# Fitting a nanobody to a cyclophilin-like domain

A surface that mixes aromatic rings with charged side chains poses a chemical problem: a binder gains by covering the rings, but must repay any polar group that it strips of water. The target here, a cyclophilin-like domain-containing protein, presented such a surface across its strands and loops.

Target sequence: MNEIQFRIAGSGETVEATLEDGEAARAFGALVWMTLKLTDYNATEKISDLPRKLPTAGAREGFTPVAGDIAYYAPWGNLAVFYKEFPYSKGLVRLGRLKQIPDAFRGSDPVAVTIEAIQARRRRDP

Starting nanobody (VHH): EVQLVESGGGVVQPGGSLRLSCAASGFTFSDYDMHWVRQAPGKGPEWVSSIKGSGSYTLYADSVKGRFTISRDNSKNTLYLQMNSLRPEDTALYYCARTPRGGGRFAHNPENFDYSSQGTLVTVSS

Every structure, and every gain or loss of binding, was a computational estimate rather than a measurement. Numbering runs sequentially along each chain and follows no antibody scheme. Each mutant was made from the best design so far, initially a nanobody that could not be placed reliably on the target.

## The binder's CDR3 and the stretch leading from it

The first mutant, N112->P, impaired predicted binding. Proline removed an amide side chain and constrained the backbone in the long stretch running on from the binder's P100. Neither version had a dependable pose, so contacts could not explain the loss.

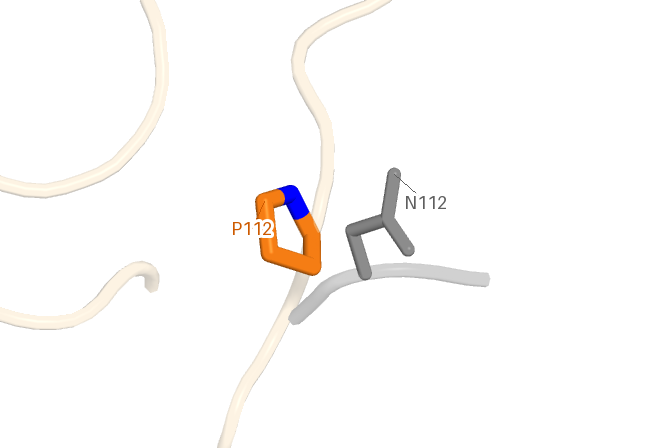
The N112->P swap, with no target residue near enough to draw; close-ups show old side chains in gray, new ones in orange and target residues in blue. Dashes in these pictures mark polar contacts in a single prediction; the text counts only contacts that most of the models share.

The mutant with P100->G and R101->L was predicted to bind less tightly than the start. It loosened the CDR3 backbone and traded a neighboring positive charge for a hydrophobic group, and its placement remained uncertain.

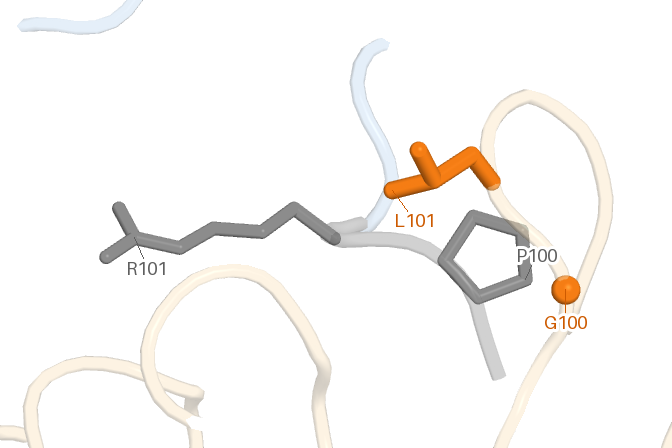
The P100->G and R101->L swaps, with no target residue in drawing range.

For R101->W alone, the predicted outcome was a loss of affinity. An indole offers a broad surface for packing, but no reliable arrangement emerged to show it being used.

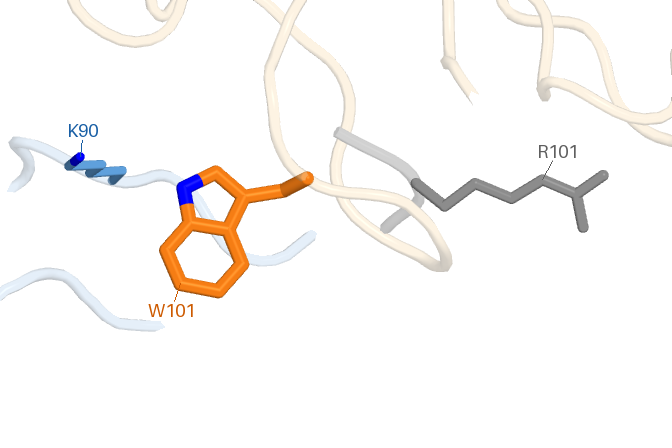
The R101->W swap, shown with target K90.

The binder bearing P100->T and N112->A was expected to stick less well than the start. Threonine lifted proline's constraint and alanine removed a polar group, again without a trustworthy interface to interpret.

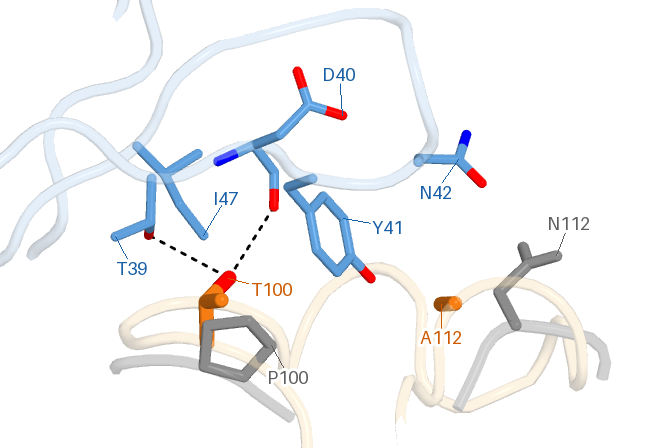
The P100->T and N112->A swaps with target T39, D40, Y41, N42 and I47.

## Across the binder's three loops

Bearing S50->M, the binder was computed to bind less strongly. A small hydroxyl side chain in CDR2 became a longer, flexible thioether, and the binding geometry stayed unresolved.

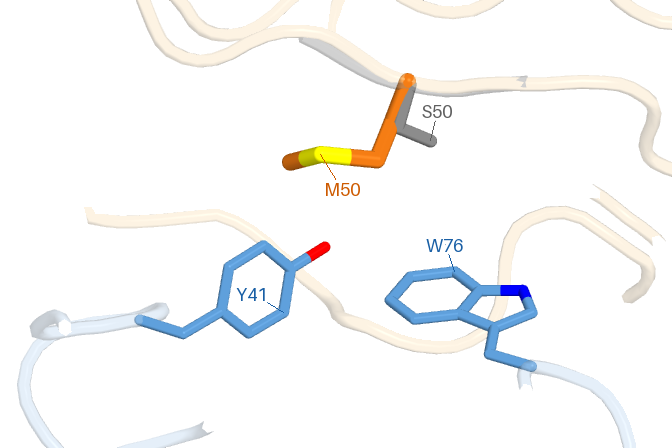
The S50->M swap with target Y41 and W76.

With the start still the baseline, D33->V lowered predicted affinity. This replaced a CDR1 carboxylate with a branched hydrocarbon unable to form side-chain hydrogen bonds. No firm contacts were available to account for the drop.

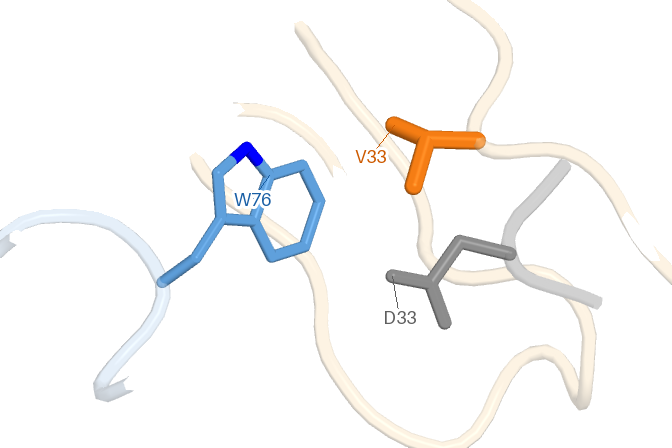
The D33->V swap with target W76.

Pairing R101->P with G103->L impaired modelled binding. Both swaps restricted a glycine-rich segment of the binder, which may have cost it useful conformations, though without a settled pose that was conjecture.

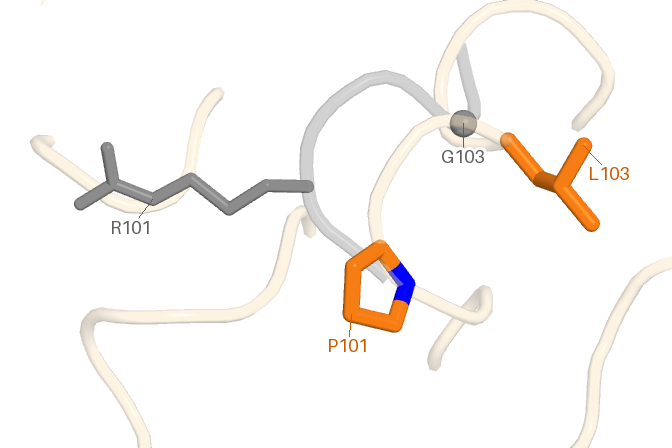
The R101->P and G103->L swaps, with no target residue close enough to show.

The mutant with K52->L and F106->Y was predicted to bind less tightly than the start. CDR2 lost a positive charge while the ring at 106 gained a hydroxyl. Placement was still unreliable, and the two effects could not be separated.

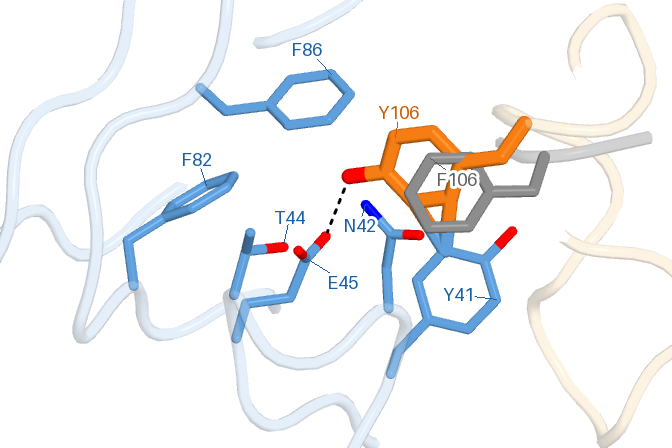
The F106->Y swap with target Y41, N42, T44, E45, F82 and F86.

For R101->A with A107->I, the predicted outcome was a gain of affinity, and both swaps were carried forward. The binder now took a well-defined position, yet its A101 only grazed the target's strand residues I47, S48 and D49, and its I107 just reached target Y73. Such light contacts explained little. Removing the long arginine may have let neighboring residues settle, but neither swap could be credited alone.

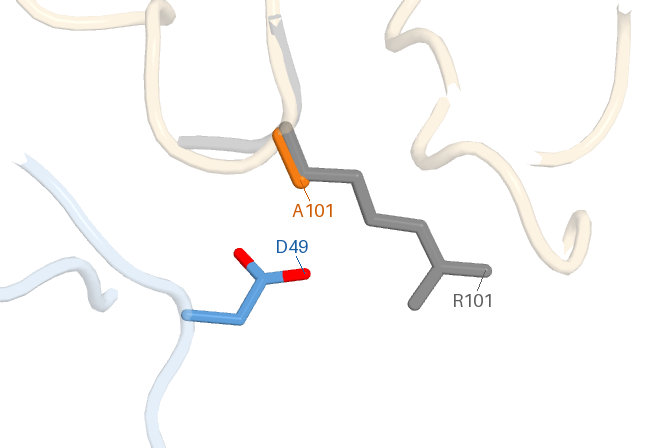
The R101->A swap with target D49.

## Around the target's W76 and Y41

The binder bearing I51->Y and K52->V was expected to stick far less well than the best design so far. In CDR2, I51 had merely brushed target W76. K52 had done much more, forming a salt bridge with target D49, hydrogen bonding to the backbone of W76 and lying against that tryptophan.

Lysine suits such a spot because its hydrocarbon stem can cover a ring while its charged tip reaches polar partners. Valine has neither the reach nor the charge. That plausibly explained why the mutant had no dependable pose, although the bulky tyrosine could have contributed.

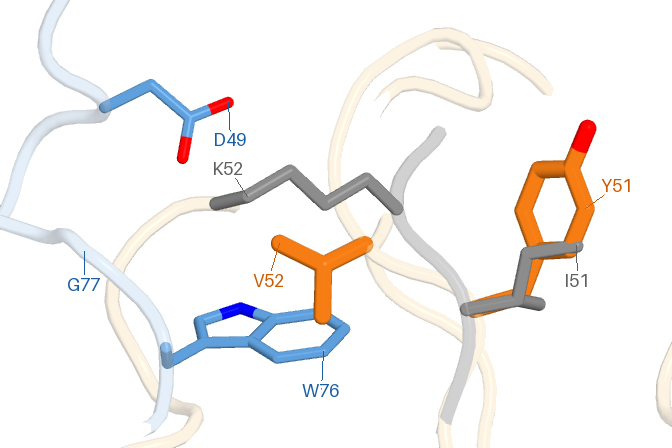
The I51->Y and K52->V swaps, overlaid on the earlier pose, with target D49, W76 and G77.

Bearing F106->G and N112->Y, the binder was computed to bind more strongly, and this became the best design so far. Binder F106 had rested against target Y41, N42, E45 and F86. Glycine gave up that packing but made a backbone hydrogen bond to Y41.

Meanwhile, where binder N112 had scarcely met Y41, the new tyrosine covered Y41, N42 and F86 and added a backbone hydrogen bond to Y41. Binder H108 also gained a hydrogen bond to target Y73. The pair seemed to hand much of one aromatic patch from position 106 to 112 while adding polar contacts.

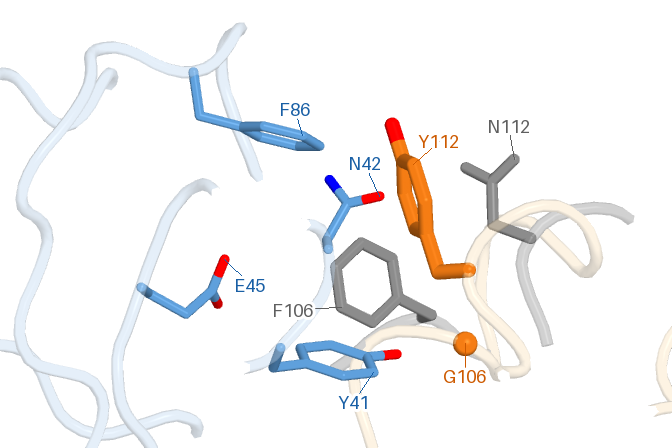
The F106->G and N112->Y swaps with target Y41, N42, E45 and F86.

Against that new baseline, P100->M with G103->A sharply lowered predicted affinity. Binder P100 had sat against T39 and Y41 on a target strand, and G103 had made a backbone hydrogen bond to Y41. The mutant could no longer be placed reliably. Proline fixes a backbone angle and glycine permits unusual ones, so either swap may have distorted the shape that presented these contacts.

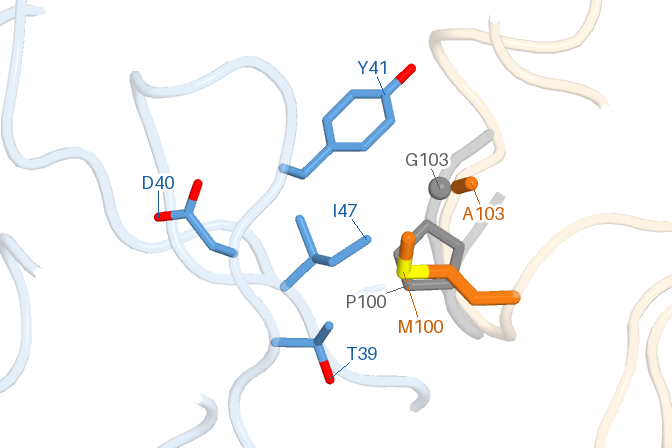
The P100->M and G103->A swaps with target T39, D40, Y41 and I47.

The mutant with A101->W and R105->Y was predicted to bind far less tightly than the best design so far. Binder R105 had formed a salt bridge with target E45 while nestling against Y73, F82, F86 and L92. Arginine fits this mixed environment because its flat, positive end can pair with an acid and also lie against rings, whereas tyrosine lacks the charge.

Tryptophan at 101 may also have crowded target I47, S48 and D49, which alanine had only skimmed. Either change could explain why no credible pose remained.

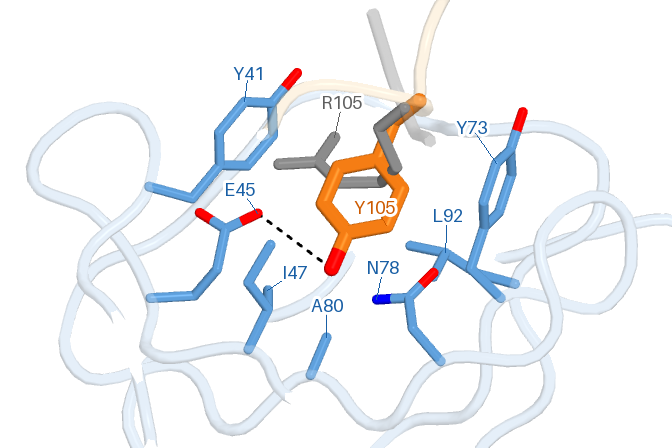
The R105->Y swap with target Y41, E45, I47, Y73, N78, A80 and L92.

For Y112->V alone, the predicted outcome was a large gain of affinity, and valine was kept. It still packed against target Y41, but gave up tyrosine's contacts with N42 and F86 and the backbone hydrogen bond to Y41. Elsewhere, binder H108 lost its hydrogen bond to target Y73, while binder R105 gained a backbone hydrogen bond to Y41.

The contacts alone did not explain so large a gain. One possibility is that compact, beta-branched valine let the surrounding segment seat better around Y41. Touching more of the target evidently did not make a residue the better choice.

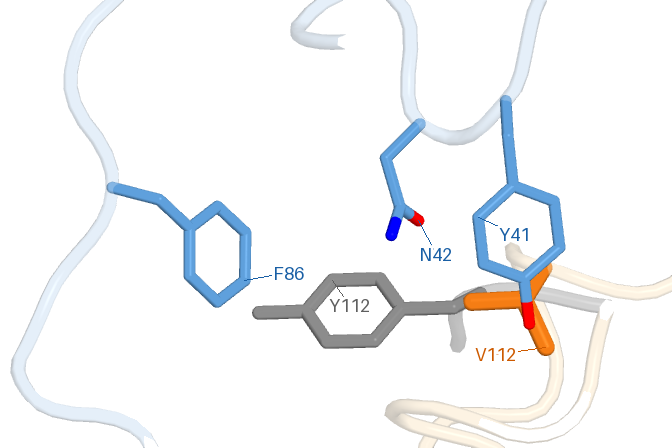
The Y112->V swap with target Y41, N42 and F86.

## Where CDR2 faces the target's D49 and K53

The binder bearing K52->R and V112->F was expected to stick far less well than the best design so far, and its placement became uncertain. Arginine kept the charge, but its broader tip may not have reproduced lysine's fit against target D49 and W76. Phenylalanine put a ring back where valine had met target Y41 and had already outperformed tyrosine. The blame could lie with either swap.

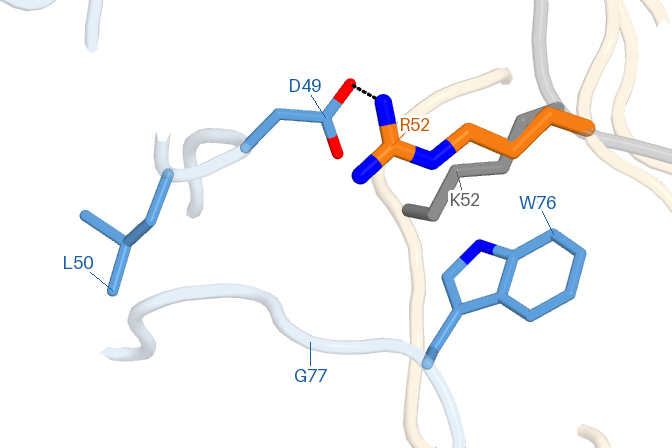
The K52->R swap with target D49, L50, W76 and G77.

With the same baseline, Y57->W and G102->Y greatly lowered predicted affinity. In CDR2, Y57 had hydrogen bonded to target K53 and leaned on K53 and W76. Tryptophan extended the packing to P75 and G77 but lost the hydrogen bond. Binder G102 had made backbone hydrogen bonds to target D49 and N78; tyrosine instead lay against Y41 and W76, with a backbone hydrogen bond to W76.

The effects spread. Binder A101 gained packing against target T39 and I47, but binder D33 lost its hydrogen bond to W76, T99 its packing against Y41, and P100 its packing against T39. The added bulk apparently displaced a better-matched set of contacts.

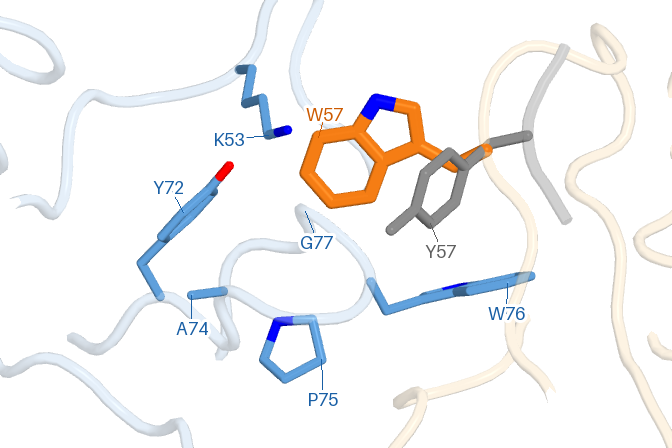
The Y57->W swap with target K53, Y72, A74, P75, W76 and G77.

## The whole interface

The best design overall carried R101->A, F106->G, A107->I and N112->V, the last reached by way of tyrosine. It had a confidently modelled interface and was predicted to bind far better than the start.

Final sequence: EVQLVESGGGVVQPGGSLRLSCAASGFTFSDYDMHWVRQAPGKGPEWVSSIKGSGSYTLYADSVKGRFTISRDNSKNTLYLQMNSLRPEDTALYYCARTPAGGGRGIHNPEVFDYSSQGTLVTVSS

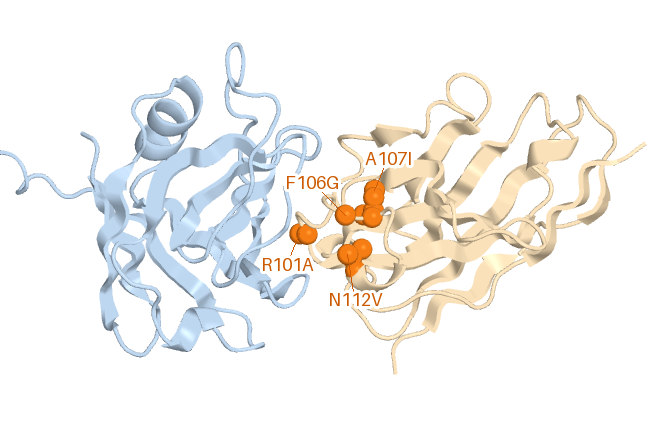
The final complex, with the target in pale blue, the binder in pale orange and side chains that differ from the start as orange spheres.

The predictions favored a binder that surrounded two target rings, W76 and Y41, while pairing with nearby acids. Binder D33, S50, K52, Y57 and L59 enclosed W76. The favored arrangement had lysine at 52 to reach target D49, tyrosine at 57 to bond with target K53, and a hydrogen-bonding aspartate at 33, despite its closeness to the like-charged D49.

Around Y41, the predictions favored compact packing residues at binder positions 99, 100 and 112, with valine over tyrosine at 112 the clearest single preference. They also favored alanine at 101, glycines at 102 and 103 for backbone hydrogen bonds, and arginine at 105 to engage target E45, S89 and the adjoining aromatic patch. The changes to avoid were added bulk at 101 through 103, a ring at 112, and replacement of P100, K52 or R105, though most of those warnings rested on paired swaps.